# Changing a minibinder against a Cupriavidus sensor histidine kinase

The target came from a Cupriavidus sensor histidine kinase: MVVIFDCRVREDEVPDGLKADMYRVAQEAMNNVVKHAVATEIRVTLQRNANDILLTIQDNGIGFEQLPLSADDASFSGLGLIGMQERVESNGGSFSLQSSQRSGTLVSATWRI

The starting design was an 85-residue minibinder: SIEERARRLVDASPGLTIEERFYRLYFRAVAAHVRRARDAARRRRLAEAFLSSEDEIALMRRYVGDDELVDDLERLMREIAAASQ

A model of the two together, with the target as the first chain:
Amino acid sequence: MVVIFDCRVREDEVPDGLKADMYRVAQEAMNNVVKHAVATEIRVTLQRNANDILLTIQDNGIGFEQLPLSADDASFSGLGLIGMQERVESNGGSFSLQSSQRSGTLVSATWRI
Amino acid sequence: SIEERARRLVDASPGLTIEERFYRLYFRAVAAHVRRARDAARRRRLAEAFLSSEDEIALMRRYVGDDELVDDLERLMREIAAASQ
Repeated sequence: MVVIFDCRVREDEVPDGLKADMYRVAQEAMNNVVKHAVATEIRVTLQRNANDILLTIQDNGIGFEQLPLSADDASFSGLGLIGMQERVESNGGSFSLQSSQRSGTLVSATWRI
Repeated sequence: SIEERARRLVDASPGLTIEERFYRLYFRAVAAHVRRARDAARRRRLAEAFLSSEDEIALMRRYVGDDELVDDLERLMREIAAASQ
């Protein structure tokens, strides 16, 4: 699987207090891509738009609508996506998840800096 | 275990760039799910995807910084890819 990391920010543009949440979201999104094992490419983009940091994780696999969050995921990912949304939004950010049967999955997280 | 060693790579400070840390998060995800998949077909597909790009394995050696760990994971992936169900 090809991993494309497109970092458009400097290290000092991301507050240290944000990095833990950012890495947690990235970890859960990568877990979901890898767990389903159908993608051939994952693209991670980190960018700054004015006073926001935007993290996106996109794959070219099948969407999660076809792959259920089943009992074999319960030990790890039973609350993974819900947990990501709650973590981002409770810290004042915005979370979205877009999934298509043709276009894979796009996780987007935005934080105000 | 390979998963435990991969976890420590992510937890290790210091001086990692954001890019280096994101790539180690990817390696940790691969190491975790090769062992945890209950479906042999998913395990095999993951192993085949991992082995599909020599360039990506070379990048992994650079970012992971532990050649023995990468060798161990690559060996495990070859064993899984060779297995039939």

The site was largely hydrophobic, with the target's strand residues V3, F5 and V44 beside its helical residues Y23, A26, M30 and V34. The binder laid its second helix along this surface, while its third and fourth helices met the target's N-terminus.

All structures and binding effects here were computed, so however believable, they remain unmeasured predictions. Each mutant was made from, and compared with, the best design so far.

## F22→Q/R28→S

We begin on the binder's second helix, where F22 sat among target F5, M22, Y23, A26, V44 and L55, and R28 grazed target Q27. Computed binding went down sharply, and no reliable pose emerged. A polar amide probably suited that greasy pocket poorly, though the two changes were not separated.

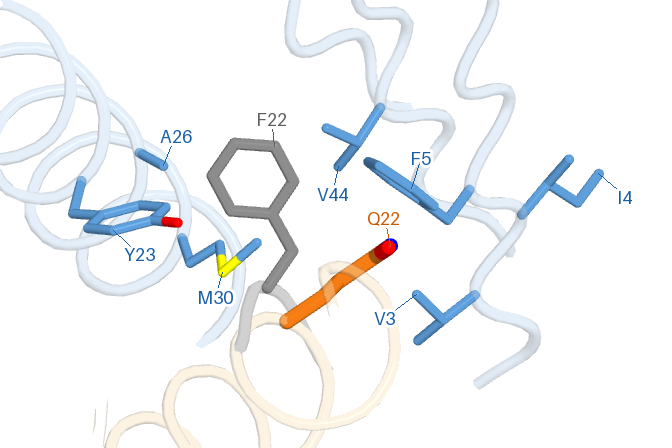
F22→Q overlaid on the earlier pose near target F5, Y23 and A26, with the old side chain gray, the new orange and target residues blue. The close-ups each come from a single predicted structure, whose polar contacts are dashed; the text goes by what most predictions agree on, which may be fewer bonds.

## T17→S/A29→V/R42→Y/M60→L

Binder A29 lay against target M30, N31 and V34. Loop residue T17 brushed target E11, third-helix R42 brushed target K35 and A37, and M60 had no lasting contact.

This mutant was predicted to strengthen binding and became the best design so far. Y42 leaned on target K35 and A37 and hydrogen-bonded to the backbone of V34, while V29 retained target N31 and V34. S17 and L60 added no contacts. The tyrosine may have secured the site's edge, but its contribution was not isolated.

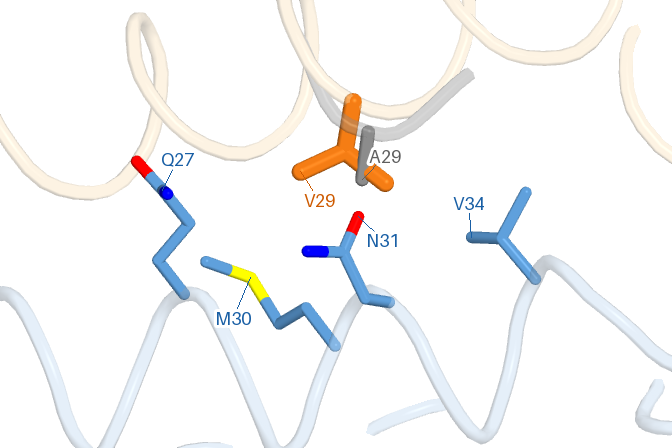
A29→V beside target M30, N31 and V34.

## L16→A/F22→L/Y26→D/V30→D

Binder L16 skimmed target E11, F22 occupied its pocket, Y26 touched target M1, V3 and M30, and V30 met target V34. The changes were expected to hurt badly. No convincing complex formed, plausibly because they shrank the pocket residue and set two carboxylates against nonpolar surface.

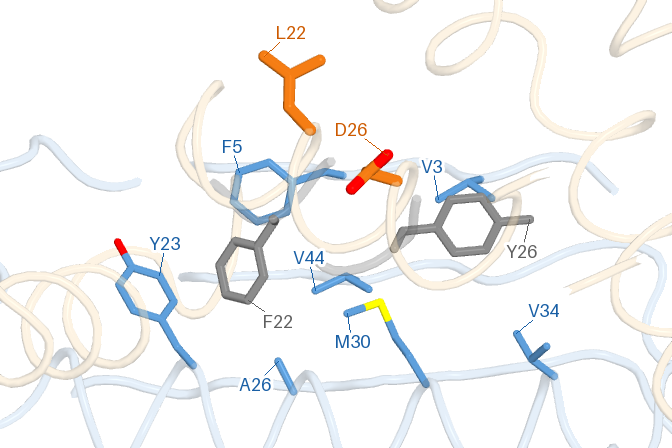
F22→L/Y26→D overlaid on the earlier pose near target V3, F5 and M30.

## Y26→L/R36→N

Binder Y26 still rested on target M1, V3 and M30, while R36, further along the helix, had no steady partner. Computed binding went up, making this the best design so far.

L26 kept target V3 and M30 and reached F5, whereas N36 only grazed target V34. Binder F22 and L25 gained target M30, and V30 gained target V3. The smaller leucine probably let the helix settle more snugly, although N36 may have contributed.

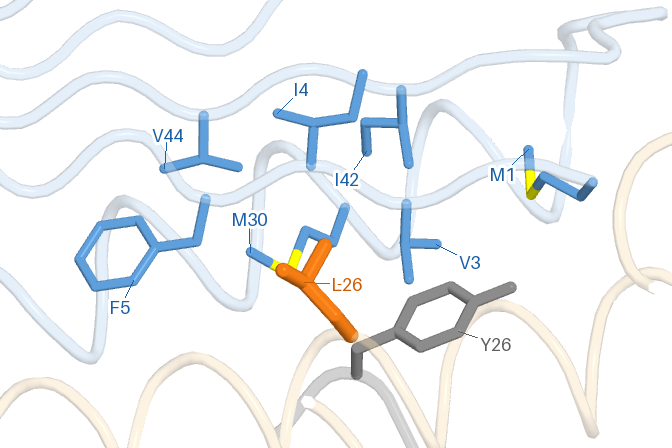
Y26→L among target V3, F5 and M30.

## I18→V/F22→W

Near the start of the second helix, I18 touched target F5, V14 and K19, as well as E11, to which its backbone hydrogen-bonded. F22 filled the neighboring pocket. The pair was predicted to be severely damaging, leaving no dependable pose. Tryptophan may have been too large, and valine too short.

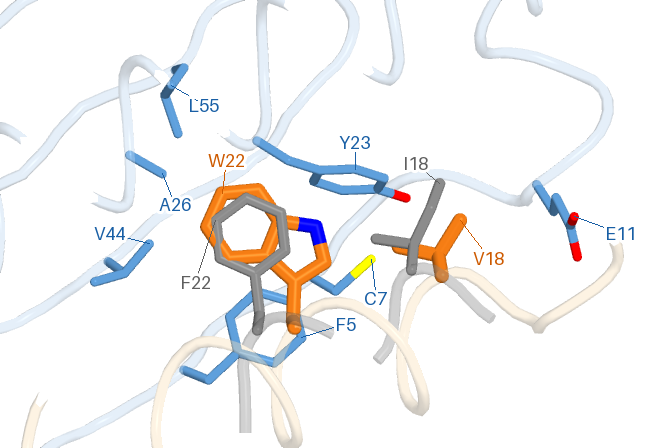
I18→V/F22→W near target F5, E11 and Y23.

## I18→N/F22→Y/L26→F/L46→W

Binder I18, F22 and L26 all touched target F5, while binder L46 made a backbone-to-backbone hydrogen bond with target M1. Computed binding fell steeply, and the binder could not be placed with confidence. Burying new polar groups or crowding the interface could each have been responsible.

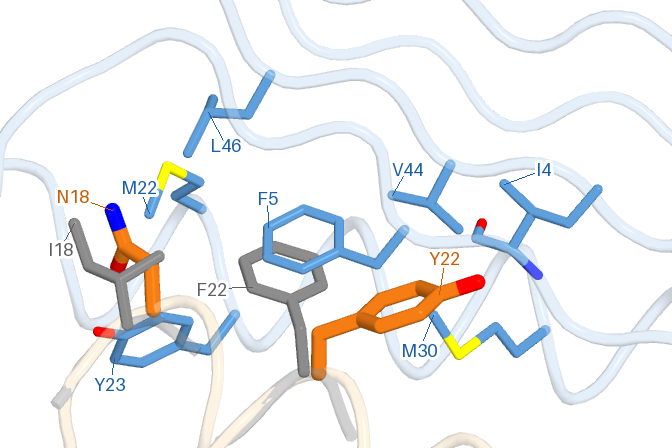
I18→N/F22→Y overlaid on the earlier pose near target F5, M22 and Y23.

## R28→Y/Y42→A

Binder R28 brushed target Q27; Y42 now lay on target V38 and hydrogen-bonded to the backbone of A39. The changes were predicted to be tolerated, with binding about level, and were not kept.

Y28 grazed target N31, and A42 lost steady contact. Binder H33, however, picked up target V33 and the bond to A39, perhaps compensating for the missing tyrosine.

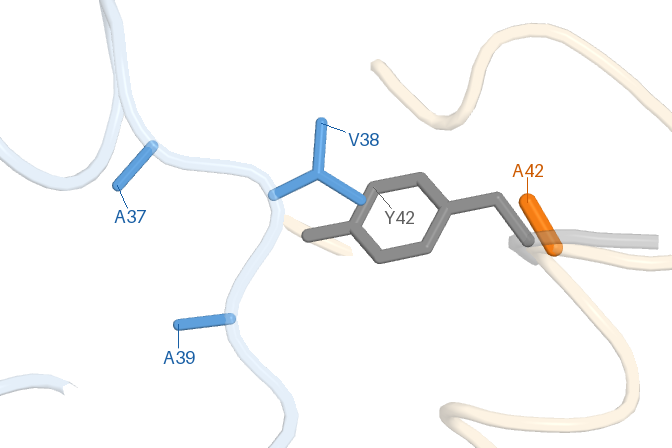
Y42→A beside target A37, V38 and A39.

## L26→F/V30→K/H33→A/Y42→H

Binder L26 and V30 shared target V3, H33 touched target M1 and V34, and Y42 met target V38 and A39. This combination was expected to reduce affinity greatly. No trustworthy pose remained, with lysine's charge on a hydrophobic patch one possible cause.

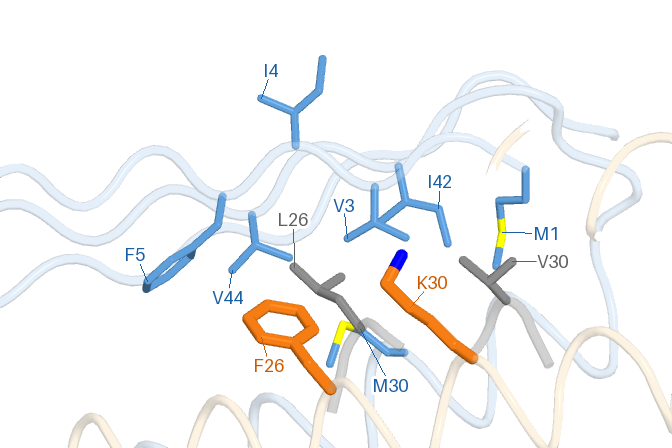
L26→F/V30→K near target V3, F5 and M30.

## A47→I/E56→K

Binder A47 skimmed target M1, and fourth-helix E56 lay across target V2 and I4. The mutant was predicted to weaken binding greatly. The pose shifted, leaving I47 without a steady partner and K56 just brushing target M1. Reversing the charge may have loosened the hold on that strand.

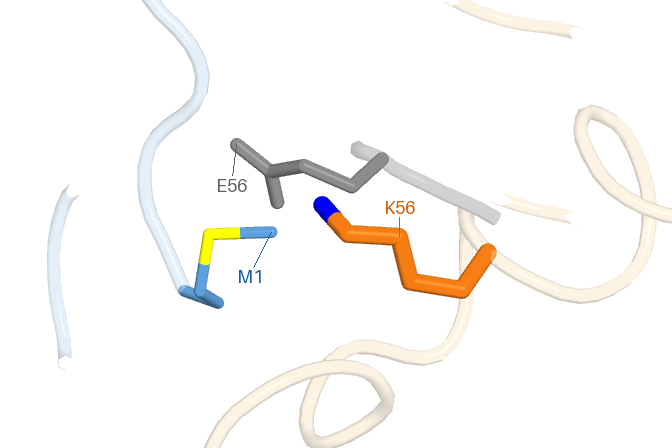
E56→K near target M1, with the old binder overlaid on the new pose.

## R28→I/A32→E

On the second helix, R28 grazed target Q27 and A32 sat against target V34. Computed binding dropped a long way. I28 remained peripheral, E32 made no lasting contact, and binder L25, L26 and V30 each lost a hydrophobic partner. A long, charged side chain probably fitted poorly beside target V34.

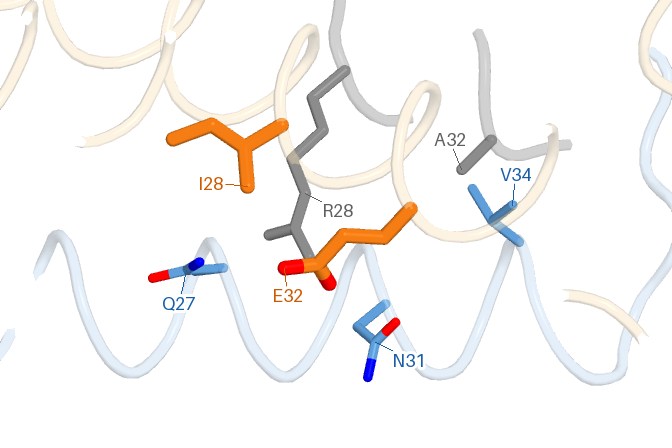
R28→I/A32→E beside target Q27, N31 and V34.

## R21→I/R45→N/L46→V/E56→W

Binder R21 touched target Y23, R45 brushed target V38 and T40, L46 held target M1, and E56 spanned target V2 and I4. Together the changes were predicted to be highly damaging.

I21 and V46 preserved their contacts, N45 had no steady one, and W56 moved to target V3. Binder S53 lost target V2, so disturbed packing along that strand was a possible explanation.

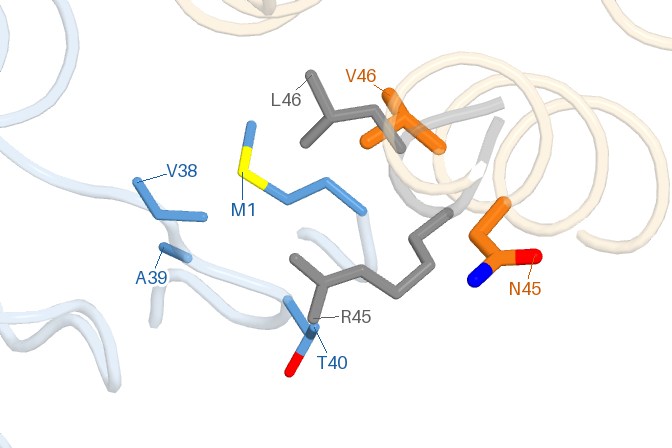
R45→N/L46→V near target M1, V38 and T40.

## E19→M/F50→I

Binder E19 rested on target F5, and third-helix F50 skimmed target M1. These changes were expected to hurt. M19 added target C7 and I50 settled against target M1, but F22 lost target M30 and L26 lost target F5. Gains at the rim apparently did not repay losses at the center.

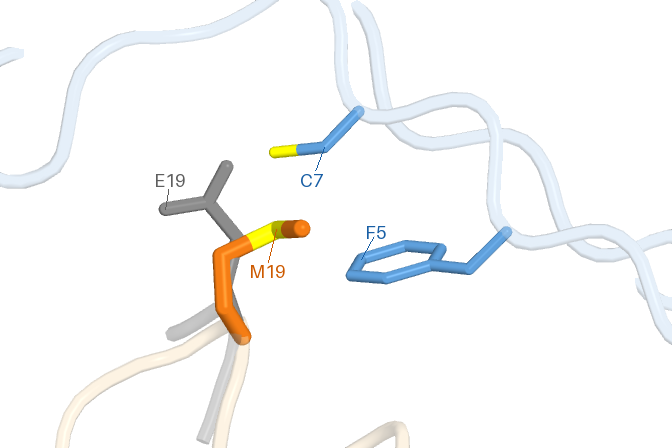
E19→M beside target F5 and C7.

## I18→R/E19→Q/F22→L/V30→M

Binder I18, E19 and F22 surrounded target F5, while V30 touched target V3. Computed binding plunged, with no credible pose. Arginine likely fitted badly where isoleucine had nestled, and leucine may have underfilled the pocket.

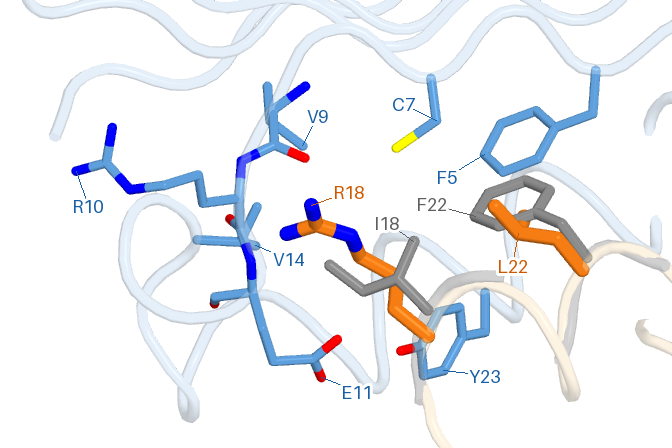
I18→R/F22→L overlaid on the earlier pose near target F5, E11 and V14.

## L26→I/Y42→H

Binder L26 bridged target V3, F5 and M30, and Y42 met target V38 and A39. The pair was expected to reduce affinity. I26 kept only target V3, and H42 had no stable contact. Since losing Y42 had earlier seemed tolerable, isoleucine's branching close to the backbone was the likelier problem.

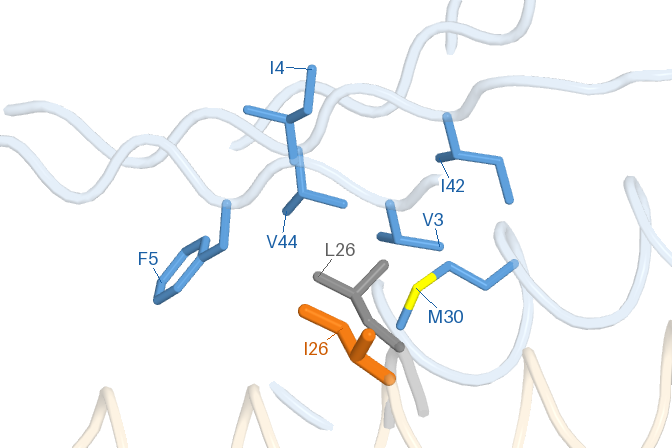
L26→I among target V3, F5 and M30.

## L26→F/Y42→F

Again the changes fell on L26, over target V3, F5 and M30, and Y42, by target V38 and A39. Computed binding went down. In a shifted pose, F26 traded target F5 for M1, and F42 moved to target K35, H36 and A37. This resembled the earlier arrangement with Y26, suggesting that a ring there seated the helix less well.

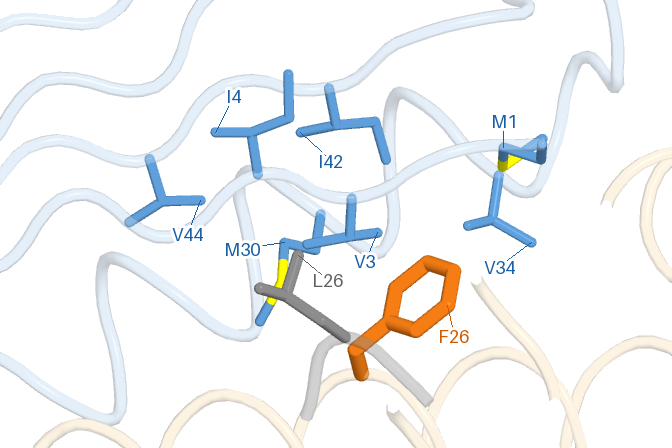
L26→F near target M1, V3 and M30.

## I18→K/F22→W/Y23→H/L60→M

The binder's I18, F22 and Y23 all contacted target F5, and L60 touched target V3. A large weakening of binding was predicted, and no pose was reliable. Added charge at position 18 and bulk at 22 may have disrupted the hydrophobic cluster.

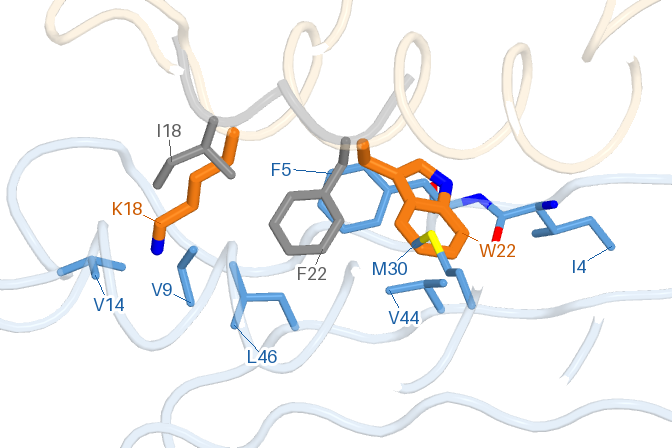
I18→K/F22→W overlaid on the earlier pose near target F5, V14 and V44.

## E19→P/L26→Y/V29→A/Y42→R

Binder E19 and L26 touched target F5, V29 met target M30 and V34, and Y42 lay on target V38. The mutant was predicted to be very damaging.

The pose moved: P19 retained target F5, Y26 met target V3 and I42, A29 added target N31, and R42 merely skimmed target K35 to A37. Binder F22 lost target M22 and M30, perhaps because the bulkier tyrosine displaced the helix.

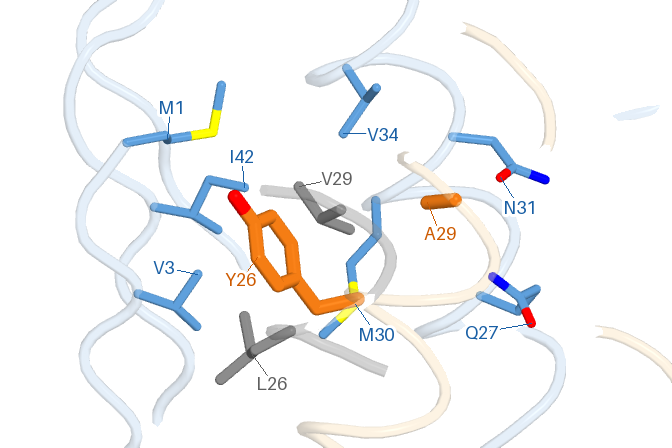
L26→Y/V29→A near target V3, M30, V34 and I42.

## The final design and what this target wants

The best design overall combined T17→S/A29→V/R42→Y/M60→L with Y26→L/R36→N, and was predicted to bind far better than the start, with a confidently modelled interface.

Its sequence was: SIEERARRLVDASPGLSIEERFYRLLFRVVAAHVRNARDAAYRRRLAEAFLSSEDEIALLRRYVGDDELVDDLERLMREIAAASQ

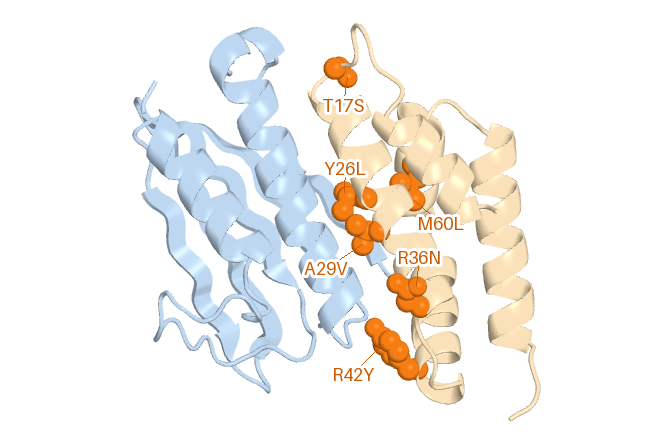
The final complex, with the target pale blue, the binder pale orange and side chains that differ from the start as orange spheres.

The predictions favored a closely fitted hydrophobic face on the binder's second helix: isoleucine at 18, phenylalanine in the pocket at 22, and leucine at 26 bridging target V3, F5 and M30. Binder L25, V29, V30 and A32 extended that face. Every mutant replacing I18 or F22 lost its reliable pose, though always alongside other changes.

At the edges, the predictions favored keeping binder L46's backbone bond to target M1 and binder E56 across target V2 and I4, whereas Y42 appeared dispensable in one setting. They argued against charge at binder positions 18, 26, 30 and 32, against resizing F22 or making it polar, against rings or isoleucine at 26, and against gaining peripheral contacts at the center's expense.